The target is glutamyl-tRNA amidotransferase.

Target sequence: MSLSETITSDLKDAMRAKDSLKLAVLRSLKTAITNTTIEKCGAEGQLDAGAEIGVVRTAIKQRQDSIEKFEEGGRNDLAENEKKEVTILEAYLPAALSEEEISQLIDEAINESGATSRKEMGQVMKILQQKTEGRADNKTLSSGVMQRLS

Starting minibinder sequence: SRAAQRRRNRKLAPELLPILAWYEADYNGSRADYLRAKRASEQGEPGAQSRDNVDWMKSTAQNLGQGVRDLQADIARLRQ

A model of the two together, with the target as the first chain:
């Protein structure tokens, strides 16, 4: 079942459970996936699984930014609601790759690209995004690649 | 100091505007969902939401609308 199909099913469950917070999160996520799909693939297209996971990670980052602003403004009640939304969104991420799996995939991507310097970072990261399929964040991946390249 | 706090508040206020736009989109989306569910229920469509769920959806949209107004008031307060 695709992420989009899972979200549609979970929306119905949130309505039945009268879970207003989860319903709001899933509605916004469905909208974000739809908009990204149209932008990248046209109205009749479909995002691949990695791109769908990227939409989820962007939604999480947006809420993390909001938390900082709400805490700065003394609105810890709103910040706490945003934190609950992040927890809901995190359930839609696949299981994270272990540190060892990440290390192995980084080595494989460097080897496949033939990269020898940080000038070639983009080539390595492109291969890594396909190999990891959204199971590791880009900051972790880029740091690992930079450690291995000069 | 109170002057330093006012300066921080005035710097923060415009940074909340994109979040307010997001709150407005959530409210609009919830209202559209409610109106669709209400119409389907009134027309007796197969798979229509129960009357109880339609009423709950209305209350949810009203609560999100209040959330928009509350955030607008917060932004106005920060700009004082």
């Amino acid at each position: 079942m695709s992420l989009s199909e899972t979200i549609t099913s979970d929306l119905k469950d949130a309505m039945r459970a009268k879970d207003s917070l989860k319903l709001a999160v899933l509605r916004s996520l469905k909208t974000a996936i739809t908009n990204t799909t149209i932008e990248k693939c046209g109205a009749e297209g479909q995002l691949d699984a990695g791109a769908e996971i990227g939409v989820v990670r962007t939604a999480i980052k947006q809420r993390q930014d909001s938390i900082e602003k709400f805490e700065e403004g003394g609105r810890n009640d709103l910040a706490e609601n945003e934190k609950k939304e992040v927890t809901i969104l995190e359930a839609y991420l696949p299981a994270a790759l272990s540190e060892e799996e990440i290390s192995q995939l980084i080595d494989e991507a460097i080897n496949e690209s033939g990269a020898t310097s940080r000038k070639e970072m983009g080539q390595v990261m492109k291969i890594l995004q396909q190999k990891t399929e959204g199971r590791a964040d880009n900051k972790t991946l880029s740091s690992g690649v930079m450690q291995r390249l000069s | 100091s109170r002057a330093a706090q006012r300066r921080r508040n005035r710097k923060l206020a415009p940074e909340l505007l994109p979040i307010l736009a997001w709150y407005e989109a959530d409210y609009n989306g919830s209202r559209a969902d409610y109106l669709r569910a209400k119409r389907a229920s009134e027309q007796g469509e197969p798979g229509a939401q129960s009357r109880d769920n339609v009423d709950w959806m209305k209350s949810t949209a009203q609560n999100l609308g209040q959330g928009v107004r509350d955030l607008q008031a917060d932004i106005a307060r920060l700009r004082q």

All structures and binding effects described here are computed predictions, not measurements.

## Mutant 1: D74L

D74, on the binder's second helix, forms a salt bridge with target R75. What happens when leucine takes its place?

Prediction: D74L outperforms the starting design in silico and is carried forward. L74 packs against R75, while binder Y23 gains a hydrogen bond and packing with target E82, and binder L16 reaches target K69. Nonpolar contact with the arginine may be worth more here than a charge pair.

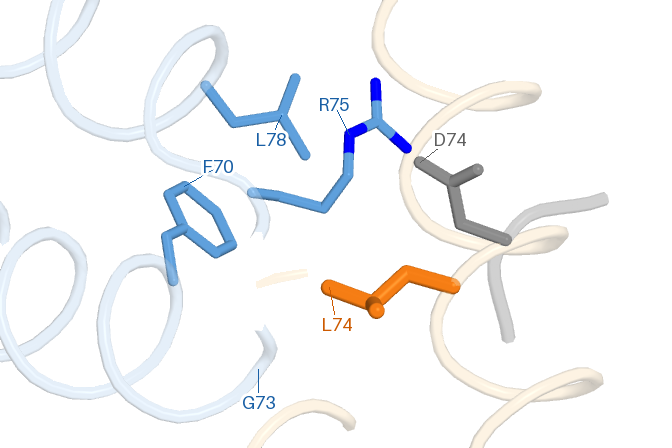
D74L near target F70, G73, R75 and L78, with the old side chain in gray, the new one in orange and target residues in blue. Each close-up shows one of several predicted models, with close polar atoms joined by dashes; the text goes by what most predictions agree on, which may be fewer bonds.

## Mutant 2: I19M

On the first helix, binder I19 rests against target S66 and F70. How does methionine compare?

Prediction: I19M is predicted to weaken binding greatly, so I19 stays. The mutant cannot be placed reliably on the target. The site may need isoleucine's compact, branched shape.

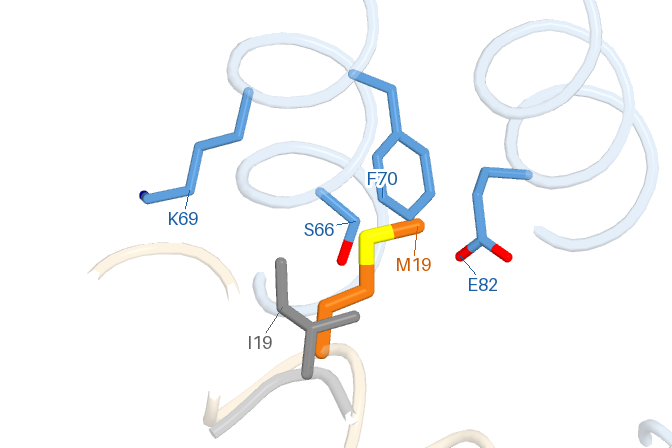
I19M laid onto the earlier design's pose, beside target S66, K69, F70 and E82.

## Mutant 3: L16Y

Binder L16, on the first helix, lies against target K69 and F70. What does tyrosine do here?

Prediction: Predicted binding is reduced, and L16 is retained. Y16 touches both residues and adds a hydrogen bond to the K69 backbone. However, binder L12 loses its packing with K69, as does binder Y23 with target F70 and E82. The ring probably unsettles its neighbours.

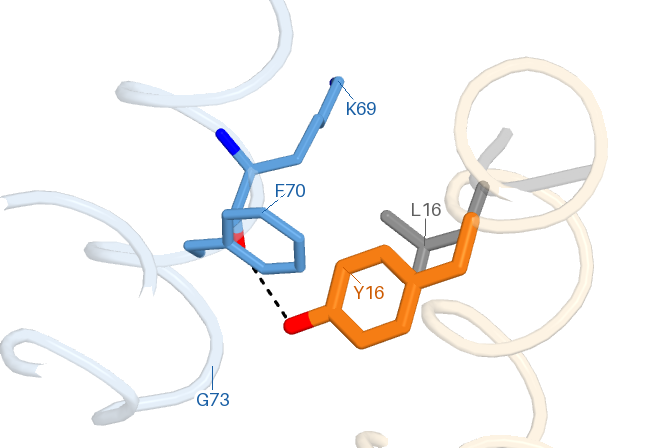
L16Y with target K69, F70 and G73.

## Mutant 4: R77H

Near the end of the second helix, binder R77 hydrogen-bonds to the backbone of target G73. What follows from a change to histidine?

Prediction: Predicted binding is essentially unchanged, and R77H is not adopted. H77 makes no lasting contact with the target, which suggests that the hydrogen bond contributes little.

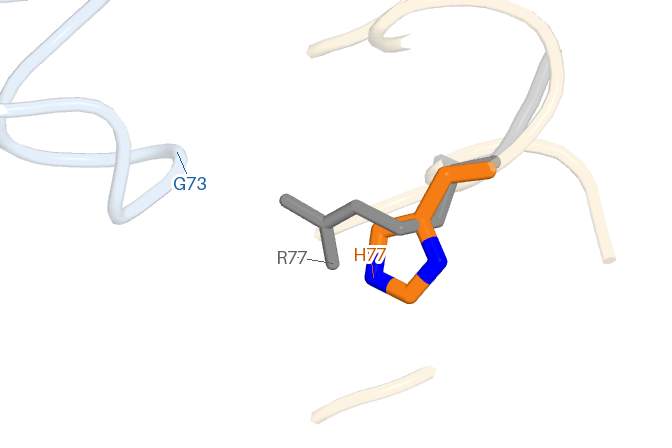
R77H beside target G73.

## Mutant 5: D70W

Binder D70, on the second helix, only grazes target R75 and L78. How does tryptophan fare in its place?

Prediction: D70W brings a large predicted loss and is dropped. No dependable complex emerges, so contacts cannot explain the result. The indole may be too bulky for the space.

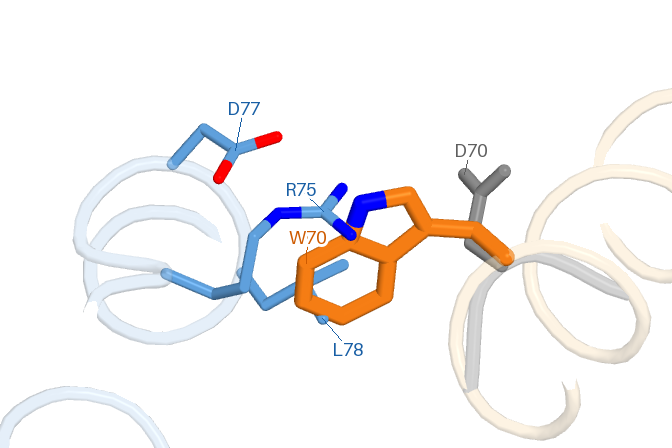
D70W laid onto the earlier design's pose, near target R75, D77 and L78.

## Mutant 6: R77K

Lysine shares the positive charge of binder R77, which bonds to the target G73 backbone. What is the effect of exchanging them?

Prediction: R77K underperforms the best design so far in silico, so R77 remains. K77 has no stable partner, and binder I19 loses contact with target F70. Histidine gives up the same hydrogen bond without penalty, so the change at I19 is a likelier cause, though the contacts do not show how it arises.

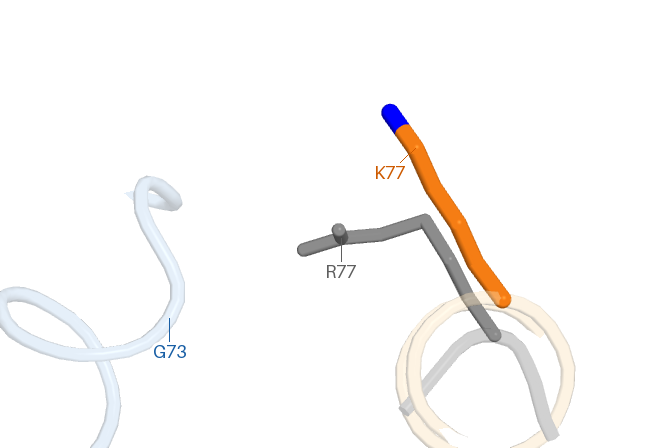
R77K beside target G73.

## Mutant 7: L71Y

From the second helix, binder L71 presses against target F70. What if tyrosine faces that ring instead?

Prediction: Predicted binding is sharply reduced, and L71 stays. The mutant has no reliable bound arrangement. Binder L16 and I19 also gather around F70, perhaps leaving too little room for a larger, rigid side chain.

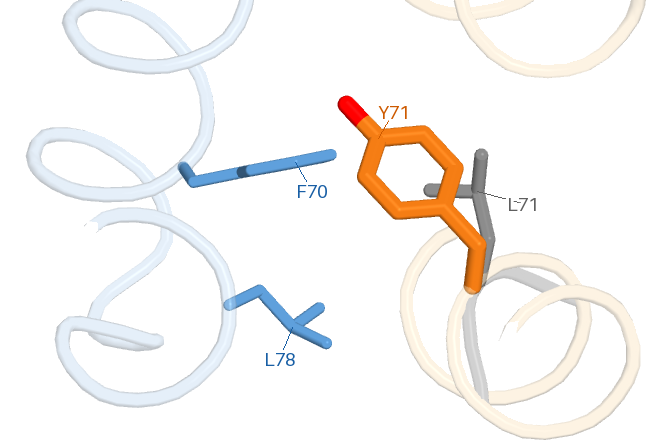
L71Y superimposed on the earlier design's pose, with target F70 and L78.

## Mutant 8: T60Y

Binder T60, on the second helix, hydrogen-bonds to target S20. How does tyrosine, which also carries a hydroxyl, perform?

Prediction: T60Y underperforms by a wide margin in silico and is set aside. Its placement on the target is uncertain. Tyrosine holds its hydroxyl much farther from the backbone, and its ring plausibly crowds the target.

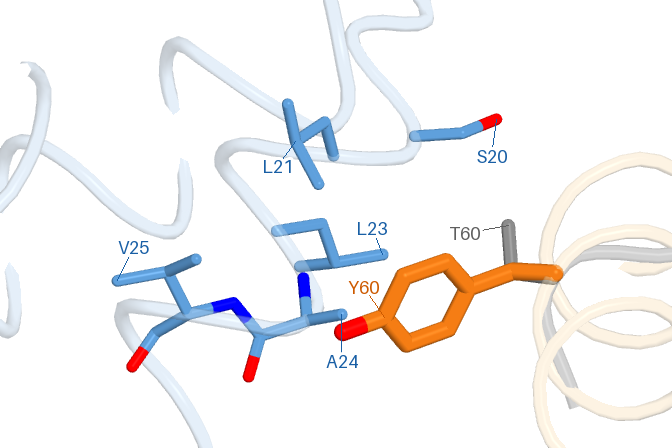
T60Y laid onto the earlier design's pose, among target S20, L21, L23, A24 and V25.

## Mutant 9: W22R

On the first helix, binder W22 leans on target Q62. What does arginine do at this position?

Prediction: W22R is predicted to strengthen binding, making D74L+W22R the best design so far. R22 forms salt bridges with target E82 and E85, hydrogen-bonds to S66 and lies along R63. These contacts apparently outweigh having like charges close together, R22 near R63 and binder R77 near target R75. The predicted gain also comes despite lost contacts from binder W56, L64 and R77: respectively, a hydrogen bond to target S20, packing with A24 and the bond to G73.

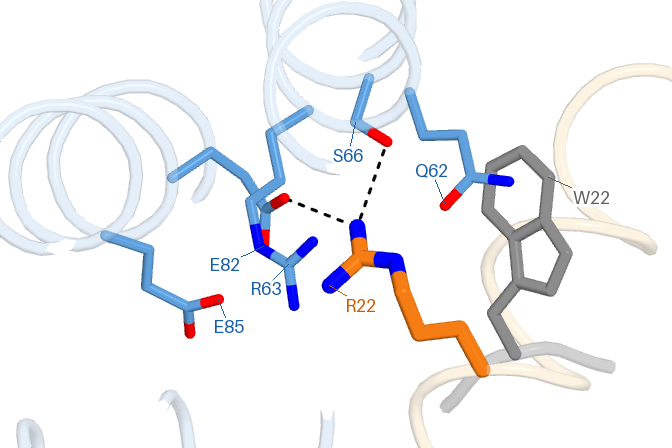
W22R with target Q62, R63, S66, E82 and E85.

## Mutant 10: R22E

Binder R22 now touches target S66, positive R63, and negative E82 and E85. What does reversing its charge do?

Prediction: The result is a large predicted loss, and R22 is kept. No trustworthy complex is obtained. Glutamate could in principle pair with R63, but repulsion from E82 and E85 probably dominates.

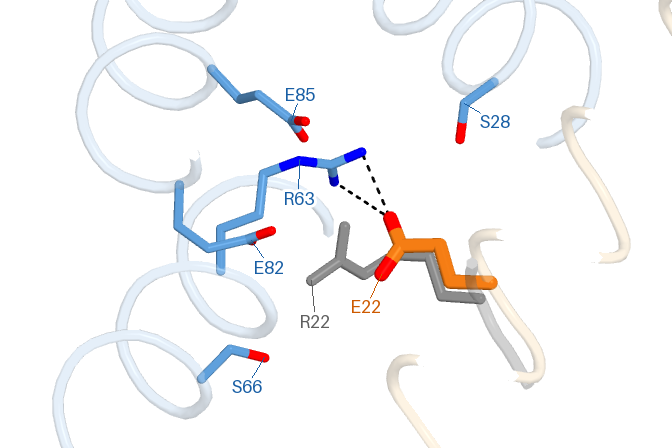
R22E with target S28, R63, S66, E82 and E85.

## Mutant 11: D52E

In the best design so far, binder D52 on the second helix only just reaches target K18. Does the longer glutamate change anything?

Prediction: D52E performs about the same in silico and is not carried forward. E52 makes a salt bridge with K18, but binder E15 loses its bridge to target K69. Binder I19 and D33 also lose packing with target K69 and R27, respectively. These changes may cancel out.

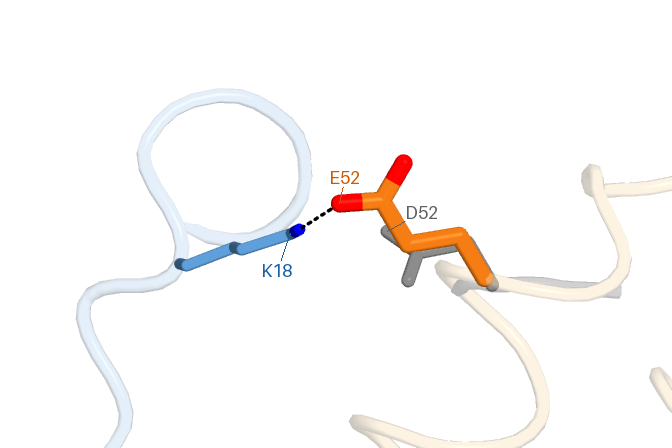
D52E beside target K18.

## Mutant 12: I19M

With R22 now one turn away, binder I19 contacts target S66, K69 and F70. How does methionine fare in this setting?

Prediction: Predicted binding is again greatly reduced, and I19 stays. M19 touches S66 and F70 but not K69, and binder D33 loses its packing with target R27. A large penalty in both backgrounds suggests that shape matters here as well as hydrophobicity.

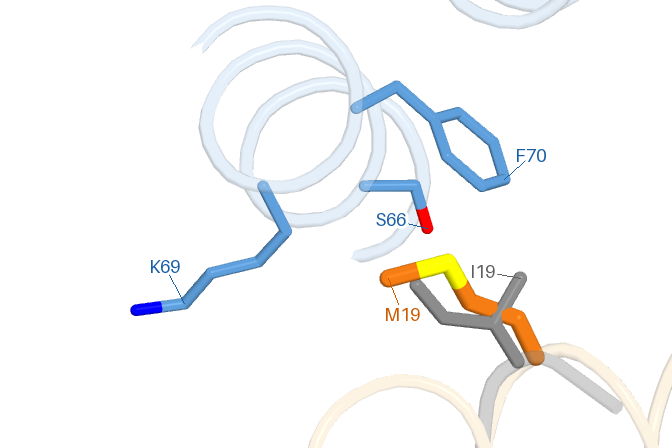
I19M with target S66, K69 and F70.

## Mutant 13: D26R

Binder D26, on the first helix, makes only faint contact with target S28. What comes of placing arginine there?

Prediction: There is no clear predicted gain or loss, so D26 remains. R26 packs against target A24 and pairs with E85, while binder L74 picks up target F70. Repulsion from nearby target R63 may offset these additions.

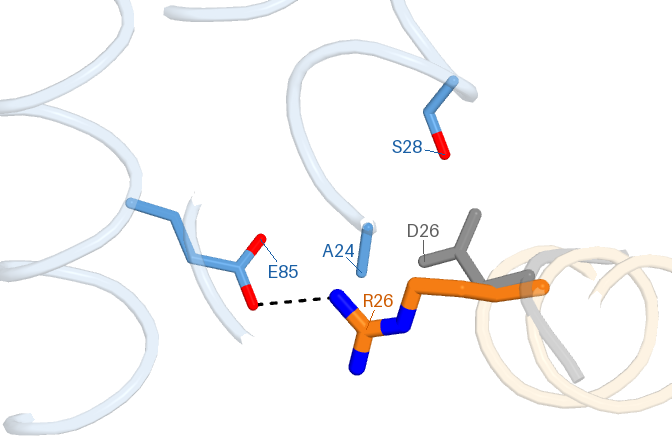
D26R with target A24, S28 and E85.

## Mutant 14: S30N

Farther along the first helix, binder S30 brushes target R27. How does asparagine compare?

Prediction: S30N leaves predicted binding about level and is not adopted. N30 only skims target A24 and R27, so it probably adds little. Binder W56 and T60 gain hydrogen bonds to target S20, and binder L64 regains target A24, without evident benefit.

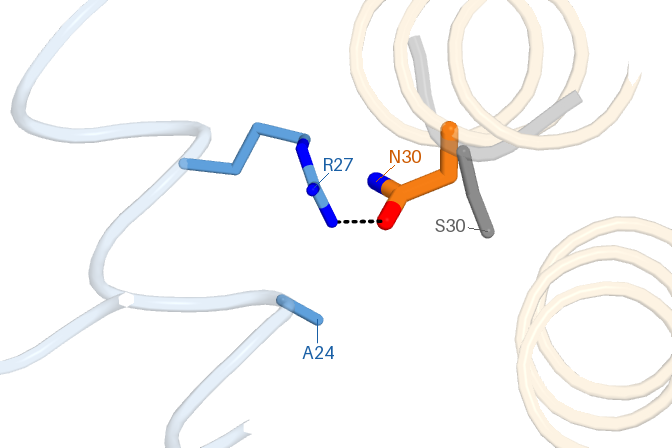
S30N near target A24 and R27.

## Mutant 15: W56F

Binder W56, on the second helix, sits against target M15, K18, D19, S20 and L23. What happens with the smaller ring of phenylalanine?

Prediction: Predicted binding is improved, and W56F joins the best design so far. F56 touches the same residues. Binder N53 now packs with M15 and hydrogen-bonds to K18, and binder T60 bonds to S20, although binder R22 loses its bridge to target E85. The smaller ring may let this helix settle more snugly.

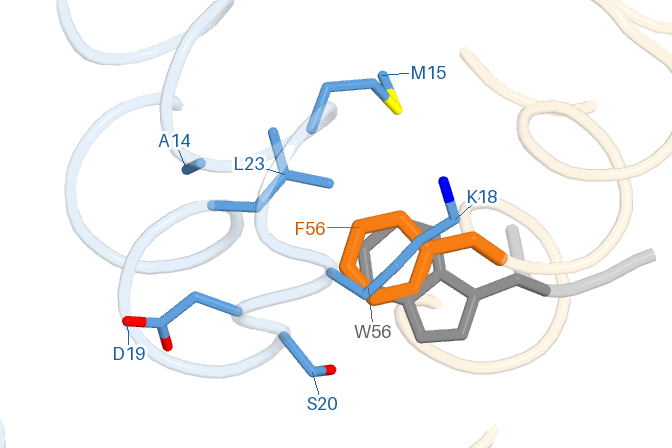
W56F among target A14, M15, K18, D19, S20 and L23.

## Mutant 16: D26E

Binder D26 now hydrogen-bonds to target S28. What is the effect of lengthening it to glutamate?

Prediction: Predicted binding is practically unchanged, and the replacement is left out. E26 keeps the hydrogen bond, packs against S28 and forms a salt bridge with target R63, while binder R22 regains target E85. E26 itself lies close to E85, however. As with D26R, attraction to one neighbour may be balanced by repulsion from the other.

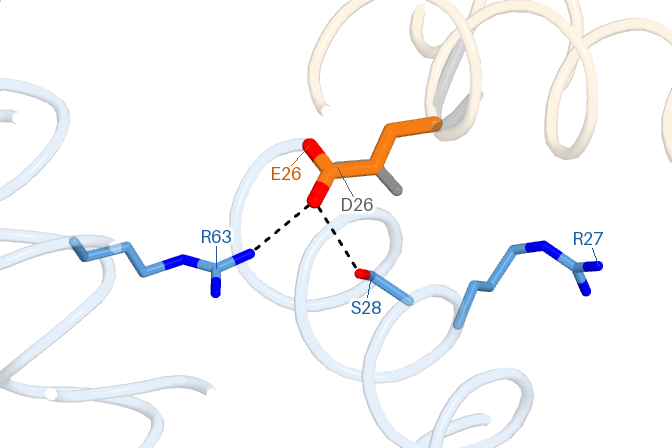
D26E with target R27, S28 and R63.

## What the predictions favor

The best design overall is D74L+W22R+W56F, which far outperforms the start in silico and has a confidently modelled interface.

Final sequence: SRAAQRRRNRKLAPELLPILARYEADYNGSRADYLRAKRASEQGEPGAQSRDNVDFMKSTAQNLGQGVRDLQALIARLRQ

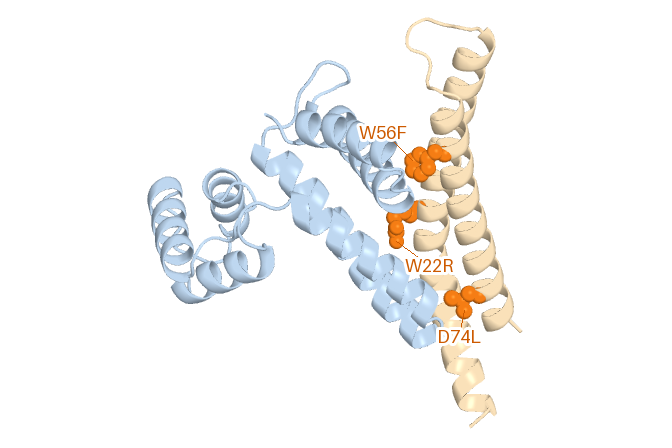
The final complex, with the target in pale blue, the binder in pale orange and the side chains of D74L+W22R+W56F as orange spheres.

Around target K69, F70 and R75, the predictions favor branched aliphatic side chains: binder L16, I19, L71 and L74. Near target E82 and E85 they favor arginine at binder position 22, alongside Y23, which hydrogen-bonds to E82 and touches F70. On the target patch from M15 to L23, they prefer phenylalanine to tryptophan at binder position 56, flanked by the small hydrogen-bonding residues N53 and T60. Binder E15 and D33 add modelled salt bridges to target K69 and R27, though no mutant tests them directly.

The predictions argue against tyrosine at binder positions 16, 60 and 71, tryptophan at 70, methionine at 19, glutamate at 22 and lysine at 77. The replacements tried at 26, 30 and 52 make little difference, even when they add a salt bridge. Overall, the predicted preference is for closely fitting nonpolar side chains without excess bulk, and a positive charge reaching target E82 from position 22.